Client: A tyrosine in one of the target's loops sits within reach of both helices of my minibinder. The target is a four-domain protease inhibitor from scallops (Pectinidae), or possibly part of it.

Target: MNISLAALVILSCYLQINQVQSQYGSCYGGQPVCGINGRTYRNECVARRRGITIACRRRCPCRSDCICTAEYQPVCGGNGQTYSNSCMARCAGTTIACRRRCPCRSDCICTEEYQPVCGENGQTYSNSCKARCAGVRVQCPWRCPCFVIGK

Starting binder: GLSRKELEMLAEFNIIKIILAILLLIELDKMKREVERKIREAKKKGSSKEKIENLEMDKEKIKMMMKITRFHLKEDIGELKDVLEELQ

Predicted complex (target, then binder):
């Protein structure tokens, strides 16, 4: 089979650009993922590049079908939202921060000490006490995003 | 995360790749149409079964290359959209 000279030149240029680009954090391939913020990302690489924790390795929602009782035993999700019960929190794709309505600590008094942390909701807090007071689990002990260490 | 400059570079490279992929699809379609013409001519001439089968195989190879190119074009568009959103 004879491949035209034009096609060979175009393909060669494409592959060279693709090779250079791969060195700079481009995101190709993989399967769609659902972030804990409830957004579907084209792949894990894109979610990580934006600093979003992955809730599951499929398109949102993480559960195709979720049946929960109407039982009221409120929990605070790791995303800082209150759910009617733990089943509802799991169906939403969040971890359980505590077995009460948000915030997990209603009597929270925090210093103004600046030691920033990144919450699982993608929000930076000025210190870990303020994240806990908001009912948000700390994802890493530095400002968002969590996935840049060691690159 | 990537710096703003790195994201801008990725966007520029993706735009170039999208253009190249479209140009490649155009060239591959031209090649496919030429092979289709050769198949019709070979059948009219009563060419050997082997010659016709080889031409059909060439046609299928071109179709596979087009399929792969369309997949990569979709990936490049998706990455460009994601990069542009991150630049906002």
């Amino acid at each position: 089979m004879n491949i035209s000279l034009a096609a060979l030149v175009i393909l060669s240029c494409y592959l060279q650009i693709n090779q250079v680009q791969s060195q700079y954090g481009s995101c190709y391939g993989g399967q769609p993922v659902c972030g804990i913020n409830g957004r579907t990302y084209r792949n894990e690489c894109v979610a990580r590049r934006r600093g979003i924790t992955i809730a599951c390795r499929r398109r949102c929602p993480c559960r195709s079908d979720c049946i929960c009782t109407a039982e009221y035993q409120p929990v605070c999700g790791g995303n800082g939202q209150t759910y009617s019960n733990s089943c509802m929190a799991r169906c939403a794709g969040t971890t359980i921060a505590c077995r009460r309505r948000c915030p997990c600590r209603s009597d929270c008094i925090c210093t103004e000490e600046y030691q920033p942390v990144c919450g699982e909701n993608g929000q930076t807090y000025s210190n870990s006490c303020k994240a806990r007071c908001a009912g948000v689990r700390v994802q890493c002990p530095w400002r968002c995003p969590c996935f840049v260490i060691g690159k | 995360g990537l710096s703003r400059k790195e994201l801008e570079m990725l966007a520029e490279f993706n735009i170039i790749k999208i253009i190249l992929a479209i140009l490649l699809l155009i060239e591959l379609d031209k090649m496919k149409r030429e092979v289709e013409r050769k198949i019709r001519e070979a059948k009219k001439k009563g060419s050997s079964k082997e010659k016709i089968e080889n031409l059909e195989m060439d046609k299928e190879k071109i179709k596979m290359m087009m399929k792969i190119t369309r997949f990569h074009l979709k990936e490049d568009i998706g990455e460009l959209k994601d990069v542009l959103e991150e630049l906002q």

Consultant: That is the target's Tyr28, lying between a largely hydrophobic helix and a patch of arginines. Every structure and outcome here is a computed prediction, with no experimental measurement behind it.

Client: Take the binder as the parent sequence. What about glutamate in place of Leu2, aspartate in place of Glu75 and alanine in place of Val83?

Consultant: Leu2 rests against the target's Arg49, which Val83 grazes. Glu75 touches Tyr28, hydrogen-bonds to the Gly29 backbone and pairs with Arg42. Predicted binding is much weaker. Asp75 keeps only the salt bridge, the other new residues lose contact, and binder Glu85 loses its salt bridges. The cost may be shared.

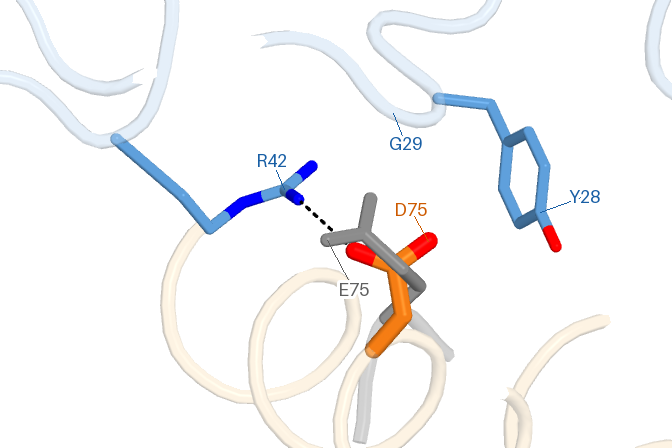
Aspartate in place of binder Glu75 near target Tyr28, Gly29 and Arg42, with the old side chain gray, the new one orange and the target blue. Throughout, dashed lines are the polar contacts of just the one model drawn; the discussion ignores those that don't recur across predictions.

Client: And proline in place of Glu27, asparagine in place of Glu79 and lysine in place of Asp82?

Consultant: Glu27 touches the target's Ala6. Glu79 lies along Ser26, Cys27 and Tyr28, bonds to the Cys27 backbone and pairs with Arg42 and Arg49. Asp82 meets Arg42 and Val46. Computed binding goes down sharply, and no reliable arrangement emerges. Proline may disrupt the helix, while the other substitutions remove negative charge facing arginines.

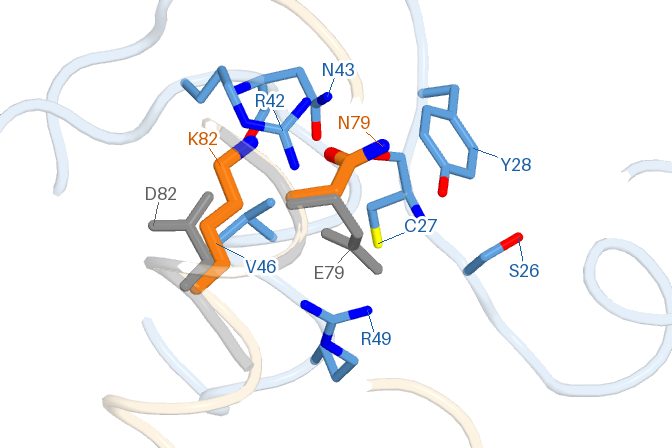
Asparagine and lysine in place of binder Glu79 and Asp82, overlaid on the parent's pose near target Arg42 and Arg49.

Client: Tyrosine in place of Leu10, with alanine in place of Asn14?

Consultant: Leu10 nestles among the target's Gln21, Tyr24 and Ser26, and Asn14 hydrogen-bonds to Tyr28. This mutant is predicted to destabilize the complex greatly. Tyr10 reaches Tyr24 and Arg49, Ala14 loses contact, and binder Glu79 leaves Cys27. Perhaps the larger ring displaces its neighbors.

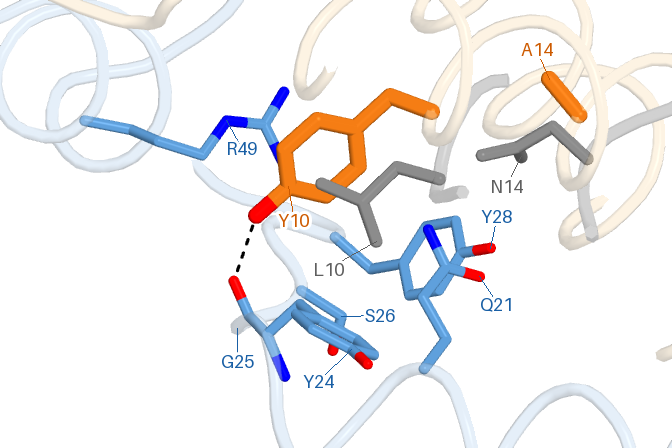
Tyrosine and alanine in place of binder Leu10 and Asn14, near target Gln21, Tyr24 and Tyr28.

Client: Valine in place of Leu2, methionine in place of His72 and aspartate in place of Gly78?

Consultant: Leu2 touches the target's Arg49, while His72 only brushes Tyr14 and Gly78 only brushes Arg42. Predicted binding is stronger, so this becomes the parent sequence. Val2 retains Arg49, Met72 settles against Tyr14, and Asp78 against Arg42, though binder Glu75 loses its salt bridge. Fuller packing may help, but no substitution can be credited alone.

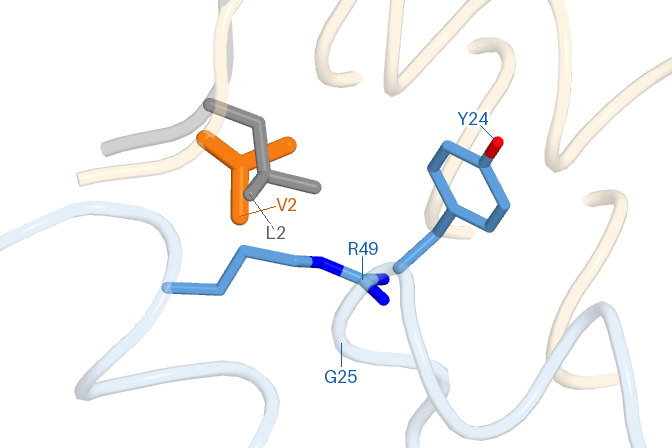
Valine in place of binder Leu2, near target Tyr24, Gly25 and Arg49.

Client: Leucine in place of Lys17, glutamate in place of Asp78 and methionine in place of Glu79?

Consultant: Lys17 lies against the target's Tyr14 and Ile17 and hydrogen-bonds to Asn18, Gln21 and Tyr28. Asp78 touches Arg42, and Glu79 links the loop to the arginines. The combination is predicted to weaken binding severely, leaving the binder's placement uncertain. Leucine and methionine cannot reproduce those polar networks, a likely cause.

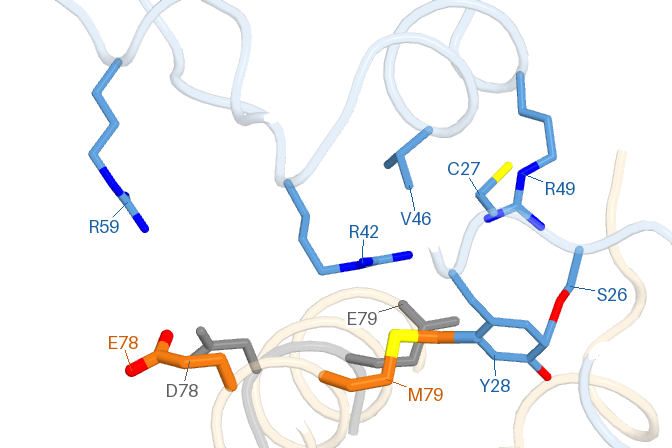
Glutamate and methionine in place of binder Asp78 and Glu79, near target Cys27, Arg42 and Arg49.

Client: Tyrosine in place of Glu75 and aspartate in place of Glu79?

Consultant: Both glutamates touch the target's Tyr28 and bond to the loop's backbone. Computed binding drops a long way. Tyr75 still touches Tyr28, and Asp79 pairs with Arg42 and Arg49 but no longer reaches the loop. That suggests length matters at 79 as well as charge, although Tyr75 may contribute.

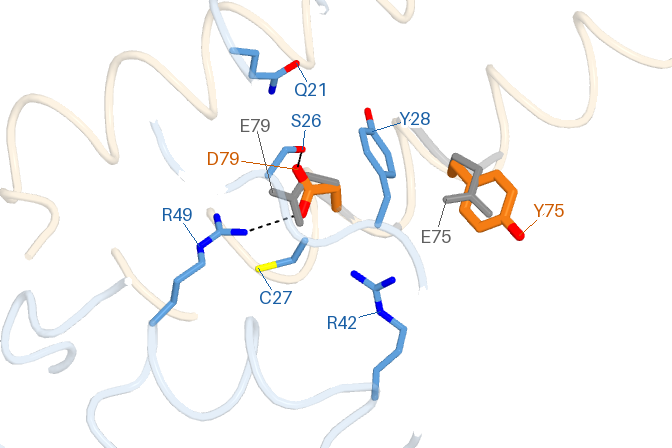
Tyrosine and aspartate in place of binder Glu75 and Glu79, with the parent overlaid on the new pose, near target Tyr28, Arg42 and Arg49.

Client: Tryptophan in place of Asn14, leucine in place of Lys17 and phenylalanine in place of Glu27?

Consultant: Asn14 and Lys17 both hydrogen-bond to the target's Tyr28, while Glu27 bonds to Ser4 beside Ala6 and Ala7. These are predicted to diminish binding drastically, and the model finds no dependable fit. Bulky hydrophobic groups probably suit these polar partners poorly.

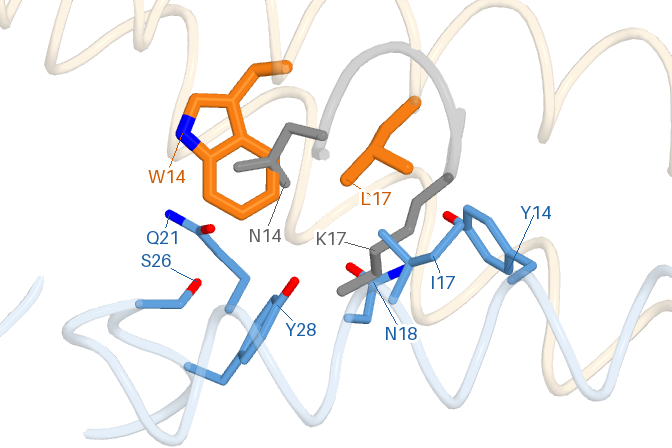
Tryptophan and leucine in place of binder Asn14 and Lys17, near target Asn18, Gln21 and Tyr28.

Client: Methionine in place of Leu7, arginine in place of Lys17 and asparagine in place of Glu75?

Consultant: Leu7 skims the target's Arg49, Lys17 bonds to Asn18, Gln21 and Tyr28, and Glu75 bonds to Gly29. Predicted binding is weaker. Met7 gains Arg49, Arg17 trades the Tyr28 hydrogen bond for one to Tyr14, and Asn75 keeps only Tyr28. Preserving positive charge at 17 may not suffice, or the lost acid at 75 may matter.

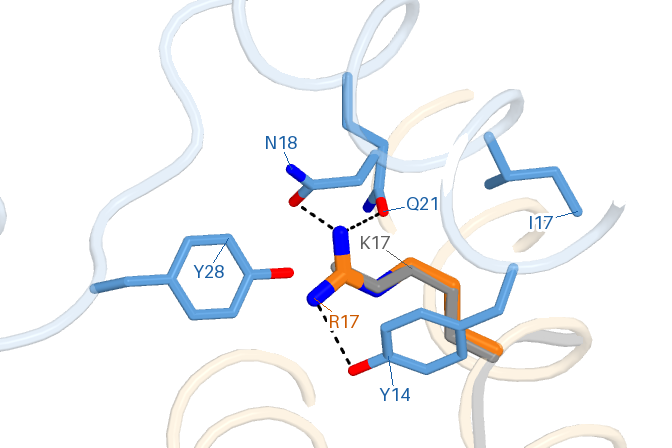
Arginine in place of binder Lys17, near target Tyr14, Asn18, Gln21 and Tyr28.

Client: Leucine in place of Phe13 and aspartate in place of Glu75?

Consultant: Phe13 covers the target's Ile17, Val20, Gln21 and Tyr24, and Glu75 meets Tyr28 and Gly29. Computed binding is essentially unchanged, and the parent stays. Leu13 retains Ile17 and Gln21, and Asp75 retains Tyr28. Apparently neither the aromatic ring nor the Gly29 bond is essential.

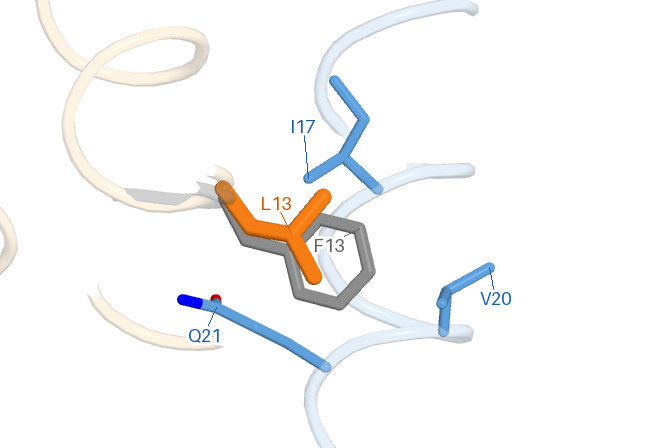
Leucine in place of binder Phe13, with the parent overlaid on the new pose, near target Ile17, Val20 and Gln21.

Client: Glutamate in place of Lys17 and aspartate in place of Glu86?

Consultant: Lys17 holds its network around the target's Gln21, while Glu86 touches Arg50 and pairs with Arg49. The pair is predicted to destabilize the complex. Glu17 still bonds to Asn18 and Tyr28 but loses Gln21. Asp86 pairs with both arginines, while binder Glu85 loses Arg39. The new salt bridges seemingly fail to offset those losses.

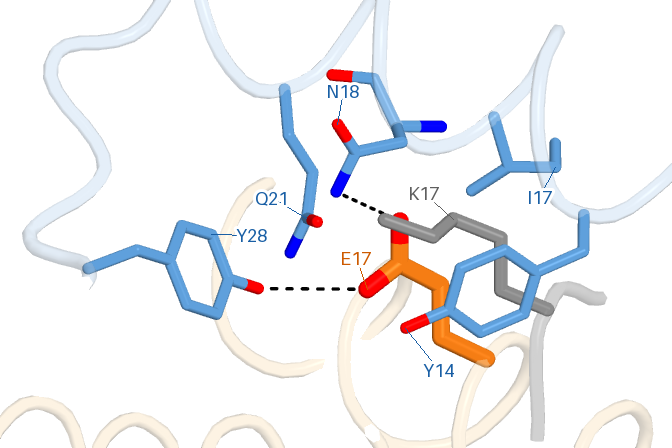
Glutamate in place of binder Lys17, near target Asn18, Gln21 and Tyr28.

Client: Leucine in place of Lys61 and tyrosine in place of Glu79?

Consultant: Lys61 touches the target's Met1, and Glu79 ties the Cys27 backbone to Arg42 and Arg49. Predicted binding is far weaker. Leu61 keeps Met1. Tyr79 lies along the loop and bonds to Ser26, but forms no salt bridges, which is the likelier problem.

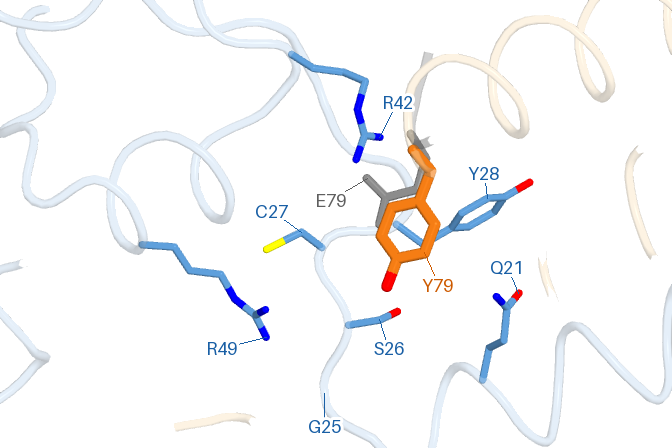
Tyrosine in place of binder Glu79, near target Ser26, Cys27, Arg42 and Arg49.

Client: Glutamate in place of Asp58 and arginine in place of Lys61?

Consultant: Both old residues touch the target's Met1. The substitutions make no appreciable difference to computed binding, so the parent stands. Glu58 merely grazes Asn2, while Arg61 and binder Ile62 lose Met1. This tip of the target probably contributes little.

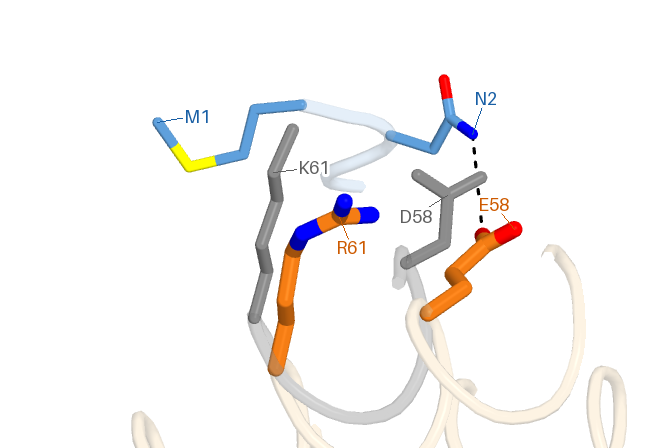
Glutamate and arginine in place of binder Asp58 and Lys61, near target Met1 and Asn2.

Client: Alanine in place of Glu6 and serine in place of Asn14?

Consultant: Glu6 leans on the target's Tyr24, and Asn14 bonds to Tyr28. This mutant is predicted to boost binding and becomes the parent sequence. Ala6 hardly reaches Tyr24, and Ser14 bonds to Gln21. Binder Leu10 gains a backbone hydrogen bond to Gln21 and contact with Gly25 and Arg49. Together, the smaller side chains may let the helix sit closer.

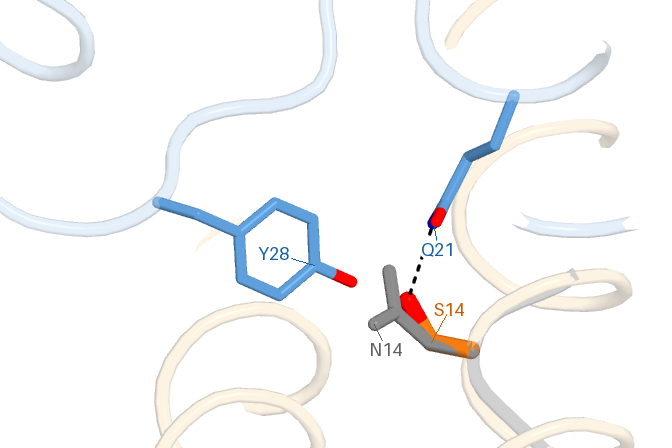
Serine in place of binder Asn14, with the previous parent overlaid on the new pose, near target Gln21 and Tyr28.

Client: Glycine in place of Asp58 and leucine in place of Glu75?

Consultant: Asp58 touches the target's Met1, and Glu75 meets Tyr28 and Gly29. Computed binding goes down. Gly58 scarcely contacts Met1, and Leu75 keeps only Tyr28. Glycine may loosen the helix, or position 75 may prefer an acid near Arg42.

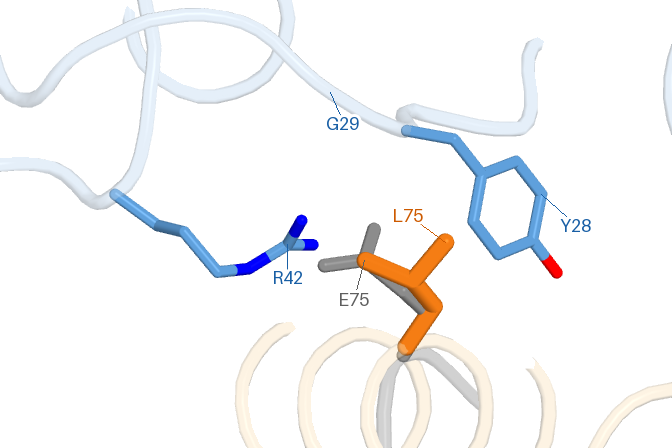
Leucine in place of binder Glu75, near target Tyr28, Gly29 and Arg42.

Client: Isoleucine in place of Arg4, aspartate in place of Lys61 and phenylalanine in place of Glu85?

Consultant: Arg4 has no lasting contact, Lys61 touches the target's Met1, and Glu85 pairs with Arg39 and Arg50. The changes are predicted to weaken binding. Ile4 remains clear of the target, Asp61 keeps Met1, and Phe85 rests on Arg50. The missing salt bridges are a plausible explanation.

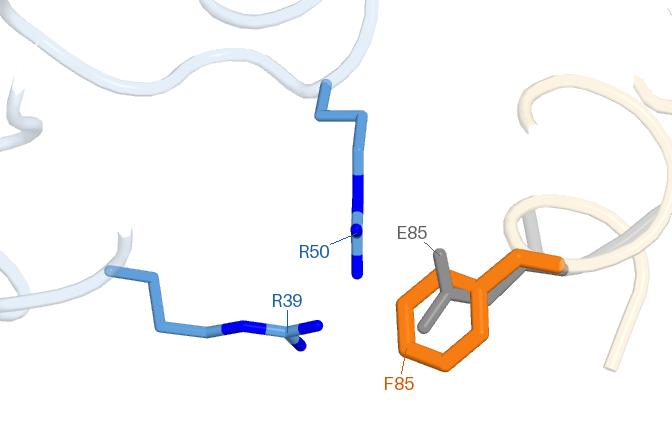
Phenylalanine in place of binder Glu85, near target Arg39 and Arg50.

Client: Isoleucine in place of Leu24 and tryptophan in place of Glu27?

Consultant: Leu24 sits against the target's Ala7 and Ile10, and Glu27 against Ala6 and Ala7. Predicted binding is weaker. Ile24 keeps only Ile10, Trp27 meets Ile3 and Ala7, and binder Leu10 loses its Gln21 hydrogen bond. The altered shapes may shift the helices' alignment.

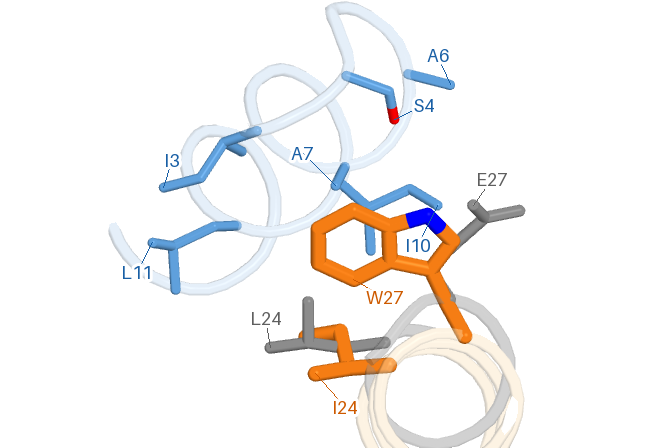
Isoleucine and tryptophan in place of binder Leu24 and Glu27, near target Ile3, Ala7 and Ile10.

Client: Alanine in place of Lys17 and glutamate in place of Asp82?

Consultant: Lys17 bonds to the target's Asn18, Gln21 and Tyr28, and Asp82 pairs with Arg42 beside Val46. These are predicted to diminish binding. Ala17 touches only Tyr14, and Glu82 switches to Arg50. Binder Asp76 picks up Gln21, but that probably cannot replace the lysine's network.

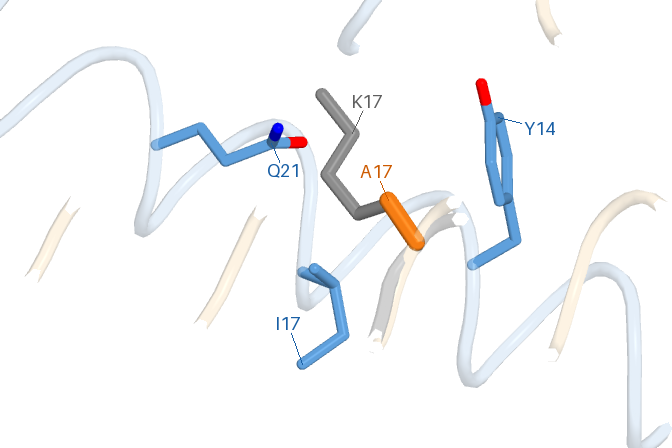
Alanine in place of binder Lys17, with the parent overlaid on the new pose, near target Tyr14, Ile17 and Gln21.

Client: Which design comes out best?

Consultant: The one carrying Val2, Met72 and Asp78 together with Ala6 and Ser14. Its interface is confidently modelled, and its predicted binding is stronger than the starting binder's.

Best design: GVSRKALEMLAEFSIIKIILAILLLIELDKMKREVERKIREAKKKGSSKEKIENLEMDKEKIKMMMKITRFMLKEDIDELKDVLEELQ

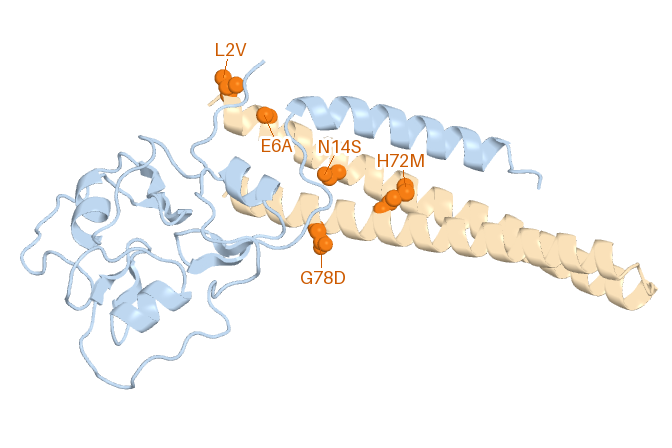
The whole final complex, with the target pale blue, the binder pale orange and the changed side chains as orange spheres.

Client: So what does this target want?

Consultant: The predictions favor hydrophobic residues at binder positions 10, 13, 20 and 24 along the target's helix, with leucine tolerated at 13. They favor lysine at 17, bonding to the target's Asn18, Gln21 and Tyr28, and glutamate at 79, long enough to reach both loop and arginines. Acids at 75, 78, 82, 85 and 86 complement that basic patch. Small residues at 6 and 14 and methionine at 72 appear in the improved combinations, while contacts with the target's Met1 look dispensable.

Every mutant that replaces Lys17 or Glu79 has weaker predicted binding, though each carries other substitutions too. The predictions argue against disturbing those two, removing acids near the arginines, or putting large aromatic rings at binder positions 10, 14 and 27.